Antibody Fv designs against a bdelloid ABM domain-containing protein

A proline in a loop near the end of the target chain sat under a cluster of aromatic and aliphatic antibody side chains in the starting model. The site also took in neighbouring helices and strands of the target, an ABM domain-containing protein from bdelloid rotifers. All structures and binding effects here were computed predictions, not measurements.

Target sequence: MSSSTVVVVAHVYCRADQMENILSVLRTLTAATRTEPGCIKYDLHQDLSDEKHLTFIEEWENEEALKLHFRTEHFKHGNEQIQAASAKPVEIFKYKKLL

Starting Fv: VH: QVQLPESGPRLVKPSETLSLTCSVSGESISNDNYYWTWIRQHPGKGLEWIGNIDSSGSTNYSPSLKTRLTISIDTSKNQFYLRLNSATAADTAVYYCARVYSNDIGRGNYQFIDNVWGQGTTVTVSS VL: DIVMTQSPLSLPVTPGEPASISCRSSQSVKNEFSNTVLDWYLQKPGQSPQLLIYLVKFRASGVPDRFSGSGSGTYFTLKISRVEAEDVGVYYCMQSAHKTFTFGQGTKVEIK

This is the structural model for those sequences.
């Protein structure tokens, strides 16, 4: 029986002049995302070696919950704003939790 | 190094089928980060996209060619193919195969044709 | 079908000077995730095309920073801040925001 969650690591690479704007966008996105059914964890972190490198560590009940997340208006709007403020595209990795 | 040599007949008679093979070396054609495309360039003209295929055999075709076009894949041979039925002189072109990078967030989040292209093969349709 | 229209089609340049190429789409090139999937390619003489810019503005690996992309909606621009001799060739915009891909007609850049 499958019951494993999906862990997502998403890297955001902000342009130097967009840090304040991108953090405002990410705060709004985080608040809305945490209300979604199946969102277990949705936490933003800053790279200690590169302050312009921000990383989401996320956990979702299953792949279906994650697919529904990508279809929300707050994700689509947030993604557009994030890409506009980014020095390079968002990188997203999905994992099965093993331990 | 990943390479995509094109092969097939360089001369095709009108009304016959234009058939090309793209052989992928240096990586698996089944890599989920990529799918595969055919592009052509008519003499003295710009680039024209023909169609693409992924490792499951799912295709998308240019609307102008769709009725004559078949793209197929053989993962065991690490090859994908172009068949264009009922060839005419208008199909004379340089044909390229190329690799498409696909960012798989939500499948089809974005993609681009990356820098892995074949060298191109000239196909002439003439009697 | 989506049509991609480039201007100019021929662009003679002097090394060291800036150059600009425009690309207009007949309809939106946003995909279902709200990404604007508009790319730029360069085909140097005798070579296969190479990716310069993807997602409107991101430079591909190894592309010098004198190349920049911009635009929104249906109008996009590739700029070369200081043209070099190795920049000659045919530049193409391309959309891949939909199930079909479409190239612009190309802009031939050459030294005058």
């Amino acid at each position: 029986m499958s019951s494993s969650t999906v862990v997502v690591v998403a890297h955001v690479y902000c342009r130097a002049d967009q840090m304040e704007n991108i953090l405002s966008v990410l705060r709004t996105l985080t608040a809305a995302t945490r209300t979604e059914p199946g969102c277990i964890k949705y936490d933003l972190h800053q790279d200690l070696s590169d302050e312009k490198h921000l990383t989401f560590i996320e956990e979702w009940e299953n792949e279906e919950a994650l697919k529904l997340h990508f279809r929300t208006e707050h994700f689509k709007h947030g993604n557009e704003q994030i890409q506009a403020a980014s020095a390079k595209p968002v990188e997203i990795f999905k994992y099965k939790k093993l331990l | 190094q990943v390479q995509l040599p094109e092969s097939g007949p360089r001369l095709v008679k009108p009304s016959e089928t234009l058939s090309l093979t793209c052989s992928v070396s240096g990586e698996s054609i089944s890599n989920d980060n990529y799918y595969w495309t055919w592009i052509r360039q008519h003499p003295g003209k710009g680039l024209e996209w023909i169609g693409n295929i992924d490792s499951s055999g799912s295709t998308n075709y240019s609307p102008s060619l769709k009725t004559r076009l078949t793209i197929s894949i053989d993962t065991s041979k690490n090859q994908f193919y172009l068949r264009l039925n009922s060839a005419t002189a208008a199909d004379t072109a340089v044909y390229y195969c190329a690799r498409v990078y696909s960012n798989d967030i939500g499948r089809g989040n974005y993609q681009f044709i990356d820098n892995v292209w074949g060298q191109g093969t000239t196909v002439t349709v003439s009697s | 079908d989506i049509v991609m229209t480039q201007s100019p089609l021929s662009l003679p340049v002097t090394p060291g000077e800036p150059a600009s190429i425009s690309c207009r789409s007949s309809q939106s090139v946003k995909n279902e995730f709200s990404n604007t999937v508009l790319d730029w390619y360069l085909q140097k003489p005798g070579q296969s095309p190479q990716l310069l810019i993807y997602l409107v503005k991101f430079r591909a690996s190894g592309v010098p920073d004198r190349f920049s992309g911009s635009g929104s909606g249906t109008y996009f621009t590739l700029k070369i801040s200081r043209v070099e001799a190795e920049d000659v060739g045919v530049y193409y915009c391309m959309q891949s925001a939909h199930k079909t891909f479409t190239f612009g007609q190309g802009t031939k850049v050459e030294i005058k």

Binder residues carry a VH or VL label, and unlabelled residues belong to the target. Numbering runs sequentially along each chain, without an antibody numbering scheme. Each mutant was made from the best design so far and compared with it.

The first mutant was VH I105F/VL L55E. VH Ile105 in CDR-H3 had rested on Ile92, and VL Leu55 in CDR-L2 on Pro89, the loop proline. Following these changes, the target was predicted to be bound less well than by the starting design. No reliable pose emerged, so it was unclear whether the bulkier ring or the new charge beside the proline was responsible.

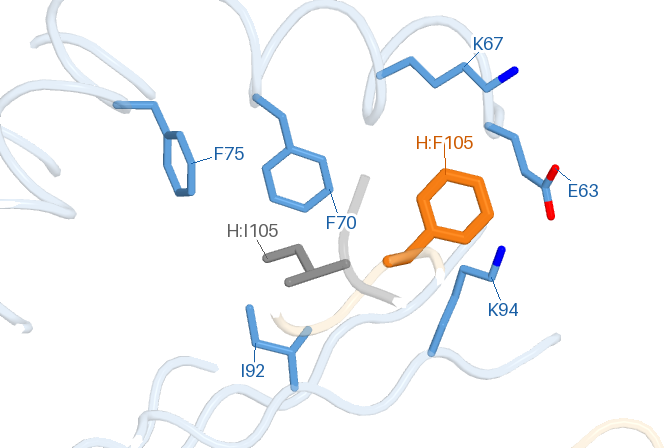
VH I105F near Phe70, Ile92 and Lys94, with the old side chain gray, the new one orange and target residues blue. In every panel, a dashed line is a polar contact in that particular model; only those that persist from model to model count as bonds in the text.

VL F33H/S34E altered CDR-L1, where VL Phe33 lay against Phe70 and hydrogen-bonded to Asn79 through backbone, and VL Ser34 touched Lys76. The mutant's predicted hold on the target was far looser, and it could not be placed with confidence. Weaker aromatic packing or an acid near Glu80 may have contributed.

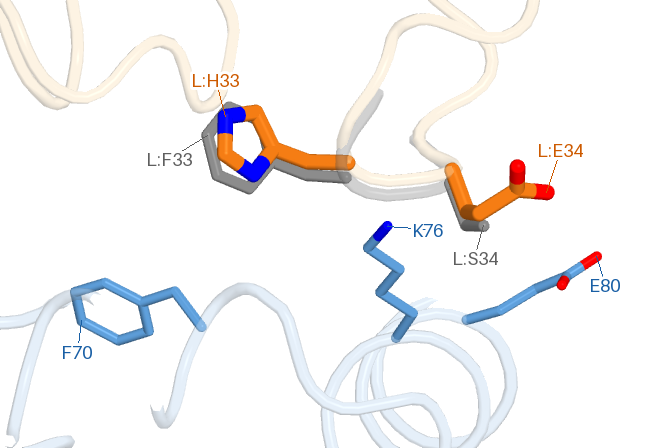
VL F33H/S34E laid onto the earlier pose, with Phe70, Lys76 and Glu80.

VL S34G removed the serine side chain that touched Lys76. In this binder, the change boosted predicted binding and was kept. The glycine only grazed the helix, but VL Lys30 now packed against its salt-bridge partner Glu80, and VL Thr36 and VL Leu55 gained backbone hydrogen bonds with Gln83. Glycine probably let the loop settle more favorably against the helix.

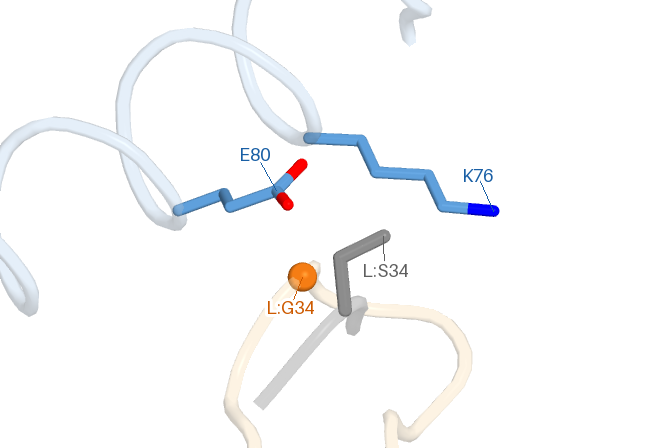
VL S34G beside Lys76 and Glu80.

VH I105T/VL N31S replaced an isoleucine that now contacted Phe70 and Ile92, and an asparagine that brushed Lys76. The mutant likely ranked alongside the best design so far as a binder, and was not adopted. The threonine only skimmed Lys94, the serine made no lasting contact, and VL Lys30 lost its packing on Glu80. A new salt bridge from VL Glu32 to Arg71 and a hydrogen bond from VL Asn35 to Gln83 may have offset these losses.

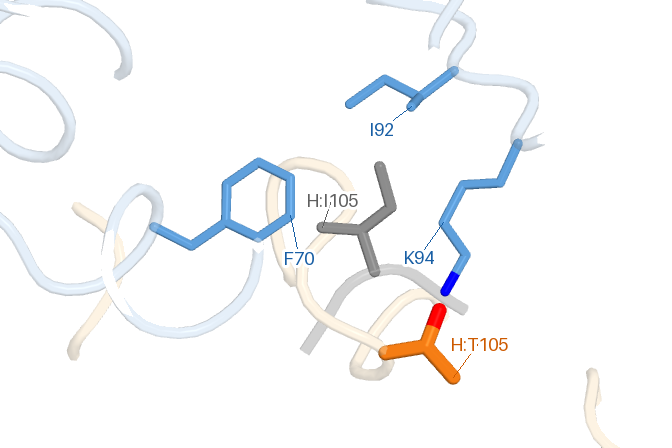
VH I105T with Phe70, Ile92 and Lys94.

VL F33D/F58K exchanged two aromatic rings for charges. VL Phe33 had covered Phe70, and VL Phe58 in CDR-L2 had lain along Ser86, Ala87, Lys88 and Pro89. The edited binder was expected to bind much less strongly. It had no dependable pose, plausibly because neither charged side chain could replace a ring's nonpolar surface.

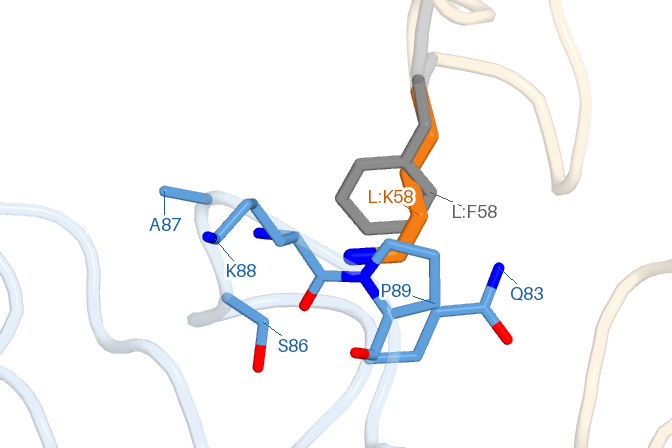
VL F58K laid onto the earlier pose, with Gln83 and the loop from Ser86 to Pro89.

VL F58D changed only the ring lying along that loop. The target was predicted to be bound far worse, again without a trustworthy pose. Although Lys88 was nearby, the result suggested that this spot needed packing more than an opposite charge.

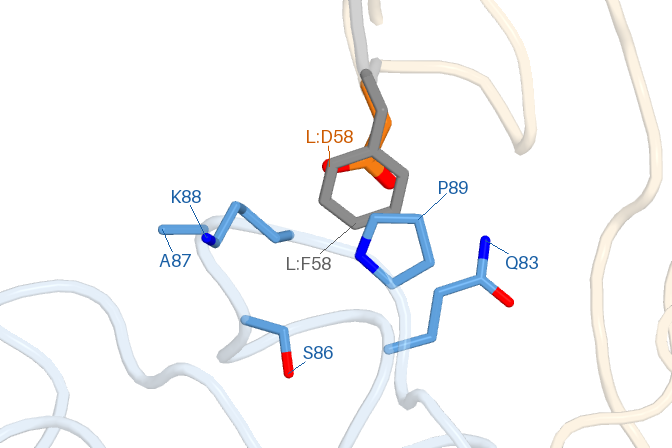
VL F58D laid onto the earlier pose, with Gln83 and the loop from Ser86 to Pro89.

VH R107Y replaced a CDR-H3 arginine that had no consistent target contact. Judged against the best design so far, the modelled hold was far firmer, and the change was carried forward. The tyrosine sat among Ala10, Phe75, Asn79, Ile82, Val90 and Ile92, a largely hydrophobic pocket between helix and strands that probably suited a ring much better than a charged chain. VL Glu32 also gained the Arg71 salt bridge, while VL Leu55 came off Pro89.

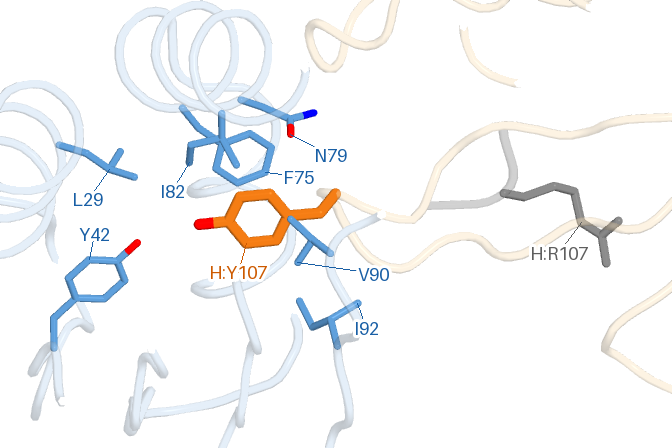
VH R107Y with Tyr42, Phe75, Ile82, Val90 and Ile92, the old binder laid onto the new pose.

VH G106L/Y107A changed a glycine that lightly touched Phe70 and Phe75, together with the tyrosine in the pocket. The pair reduced predicted binding. Neither new residue kept a stable contact, although VL Leu55 returned to Pro89. Emptying the pocket was a likely cause, but the leucine could also have disturbed the loop.

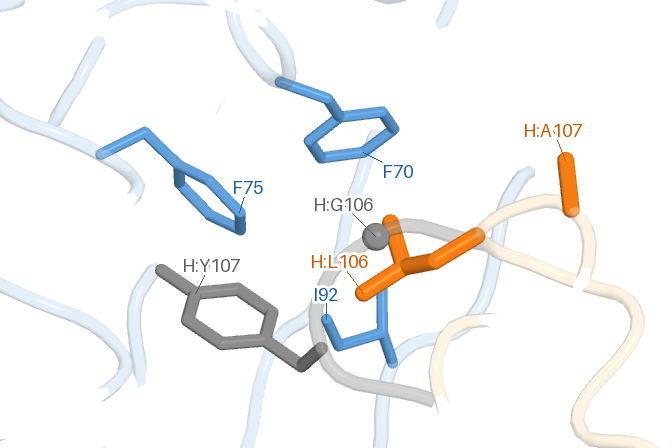
VH G106L/Y107A with Phe70, Phe75 and Ile92, the old binder laid onto the new pose.

VH G108S/VL N35L replaced a glycine that grazed Ile92 and an asparagine hydrogen-bonded to Asn79. This mutant likely ranked above the best design so far as a binder, and both changes were retained. The serine hydrogen-bonded to the Val90 backbone, and the leucine lay across Asn79 and Gln83. VH Tyr107 traded its packing on Asn79 for a hydrogen bond to Tyr42. Either change, or both, could have supplied the gain.

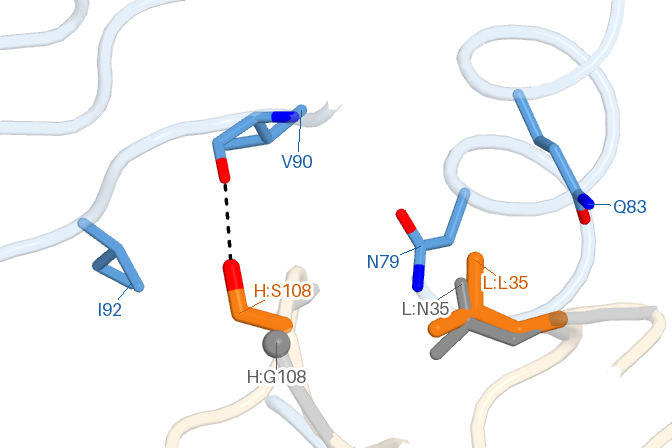
VH G108S/VL N35L with Asn79, Gln83, Val90 and Ile92.

VL F58V put a small branched side chain in place of the ring spanning Ser86 to Pro89. The binder was predicted to bind much less strongly, and no convincing pose was found. Hydrophobicity alone was apparently insufficient, perhaps because valine lacked the ring's reach and flat face.

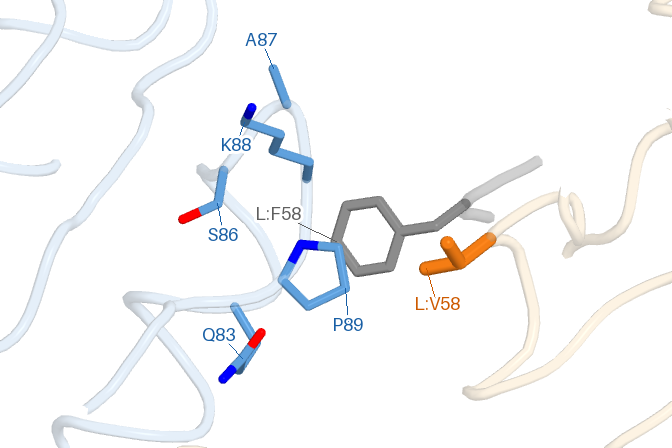
VL F58V with Gln83 and the loop from Ser86 to Pro89.

VL G34S restored serine where glycine had been skimming Lys76, Asn79, Glu80 and Gln83. Following this reversal, the target was expected to be bound less well. The serine touched Lys76 again and VL Lys30 lost its packing on Glu80, supporting the idea that glycine helped through its neighbours.

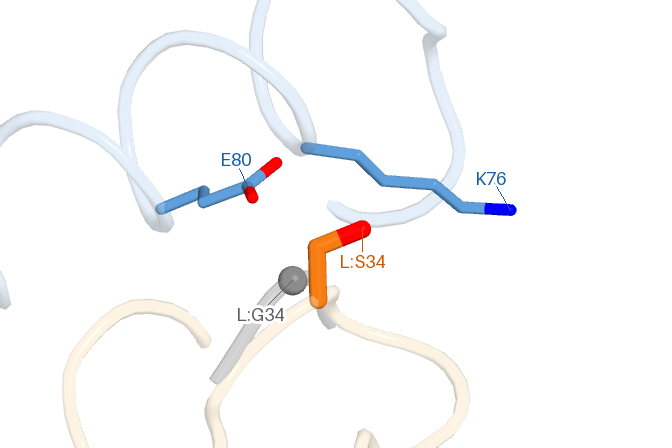
VL G34S beside Lys76 and Glu80.

VH I105A shortened a side chain that contacted Phe70, Ile92 and Lys94. The mutant's computed hold was looser. Alanine reached only Ile92, and VH Tyr107 slipped off Ile82, so the isoleucine may also have helped seat the tyrosine. Threonine had been tolerated here, but with a second change and before the pocket was filled.

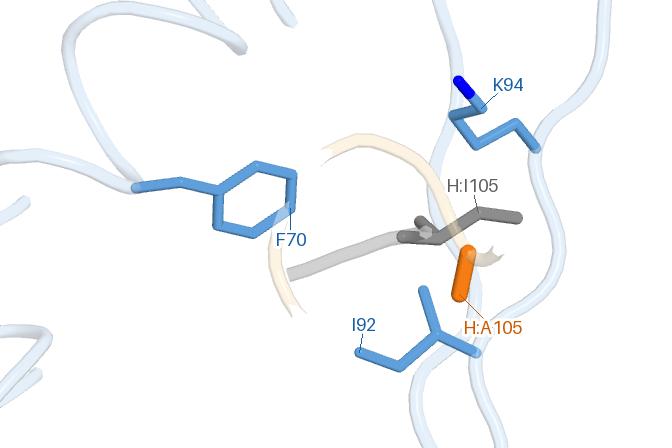
VH I105A with Phe70, Ile92 and Lys94.

VH Y107W enlarged the ring that occupied the pocket and hydrogen-bonded to Tyr42. The change left predicted binding about the same, and tyrosine stayed. Tryptophan kept the packing partners, added Leu29, Phe56 and Phe70, and made a hydrogen bond to Glu58 and a backbone one with Asn79, giving up Tyr42. The pocket seemed to accept either ring, and the contacts did not explain why the added packing brought no gain.

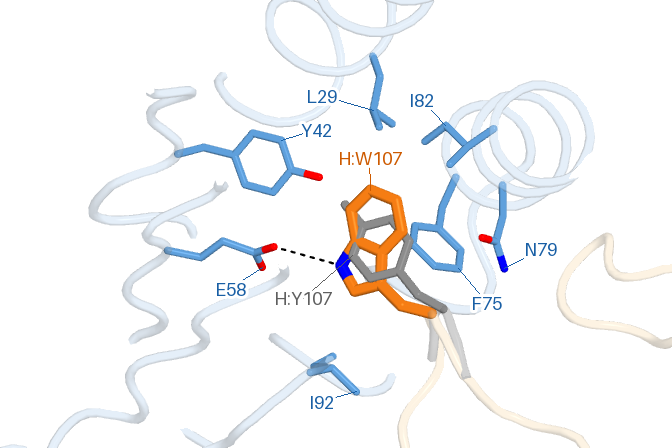
VH Y107W with Leu29, Tyr42, Glu58, Phe75, Ile82 and Ile92.

VL L35G/F58Y removed the leucine covering Asn79 and Gln83 and added a hydroxyl to the ring on the target's loop. The mutant likely ranked below the best design so far as a binder. Glycine made only glancing contact, while tyrosine still covered Ala87 to Pro89 but missed Ser86. Lost helix packing was a plausible cause, though the hydroxyl's effect was not isolated.

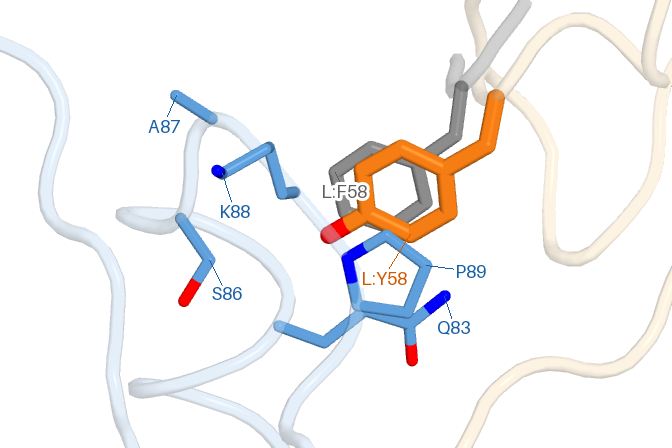
VL F58Y with Gln83 and the loop from Ser86 to Pro89.

VH Y107A/VL L55F changed the pocket tyrosine and a leucine that had a backbone hydrogen bond with Gln83. So edited, the binder was expected to bind less strongly. Alanine touched Phe70 and Phe75 and made a backbone hydrogen bond with Asn79, but left the rest of the pocket vacant. The phenylalanine met Gln83 and Pro89, and VH Tyr110 also reached Pro89, apparently without making up the loss.

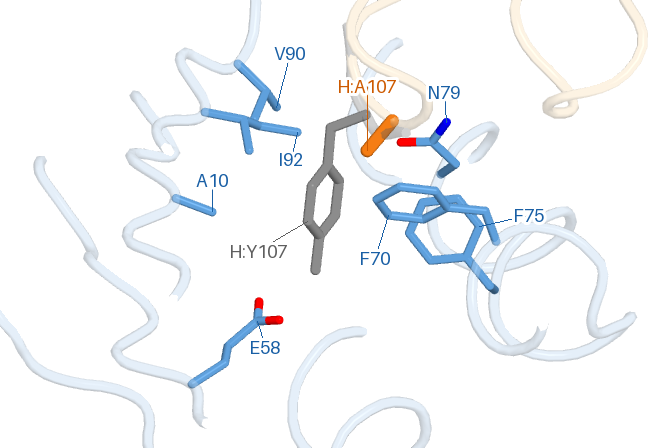
VH Y107A with Ala10, Phe70, Phe75, Asn79, Val90 and Ile92.

VL L35V shortened the side chain lying on Asn79 and Gln83. The target was predicted to be bound less well. Valine seemed too short to do more than brush either residue, and new contacts between VH Tyr107 and Asn79 did not compensate.

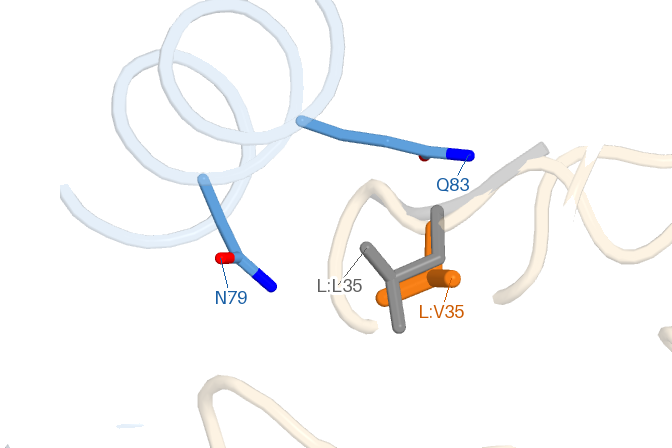
VL L35V with Asn79 and Gln83.

VL G34Y placed a large ring where glycine skimmed the helix. The predicted hold was neither firmer nor looser, and glycine was kept. Tyrosine lay against Glu73, Lys76 and His77 and hydrogen-bonded to Glu73, while VL Glu32 gained a backbone hydrogen bond with Lys76. As with serine, VL Lys30 lost its packing on Glu80, but here the added contacts probably balanced the cost.

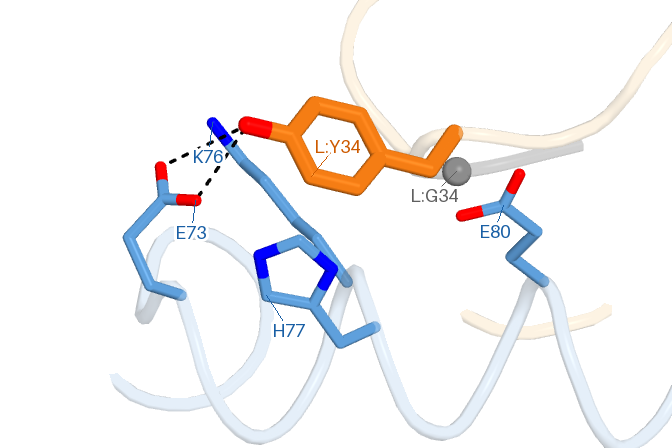
VL G34Y with Glu73, Lys76, His77 and Glu80.

VL L35W put a bulkier side chain in place of the leucine on Asn79 and Gln83. This reduced modelled binding. Tryptophan kept both partners and reached Val90, but VH Ile105 came off Phe70, and VH Tyr107 lost Ala10 and its bond to Tyr42. The large ring probably crowded CDR-H3 out of position.

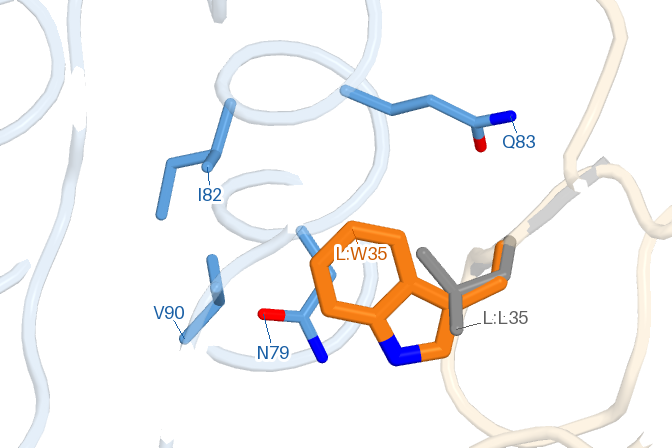
VL L35W with Asn79, Ile82, Gln83 and Val90.

The best design overall carried VH R107Y/G108S and VL S34G/N35L. It had a confidently modelled interface and was predicted to bind far better than the starting design.

Final Fv: VH: QVQLPESGPRLVKPSETLSLTCSVSGESISNDNYYWTWIRQHPGKGLEWIGNIDSSGSTNYSPSLKTRLTISIDTSKNQFYLRLNSATAADTAVYYCARVYSNDIGYSNYQFIDNVWGQGTTVTVSS VL: DIVMTQSPLSLPVTPGEPASISCRSSQSVKNEFGLTVLDWYLQKPGQSPQLLIYLVKFRASGVPDRFSGSGSGTYFTLKISRVEAEDVGVYYCMQSAHKTFTFGQGTKVEIK

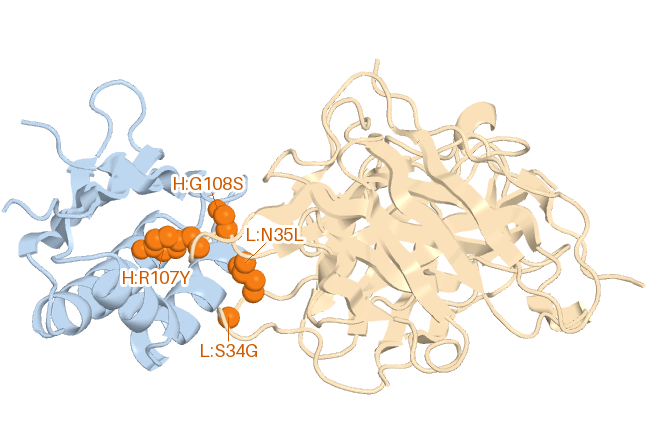
The final complex, with the target pale blue, the binder pale orange and side chains that differ from the start as orange spheres.

The predictions favored an interface carried by aromatic rings: tyrosine or tryptophan at VH 107 in the pocket lined by Phe75, Ile82, Val90 and Ile92, and phenylalanine at VL 58 along Ser86 to Pro89. VL Phe33 on Phe70 also appeared worth keeping, though it was only changed in pairs. Around these, they favored isoleucine over alanine at VH 105, glycine or tyrosine over serine at VL 34, and a mid-sized leucine at VL 35, accompanied by VH Ser108 bonding to the Val90 backbone. Salt bridges to Glu80 and Arg71 completed the preferred interface. The predictions argued against leaving the pocket empty, putting a charged or small side chain at VL 58, and making VL 35 shorter or much bulkier.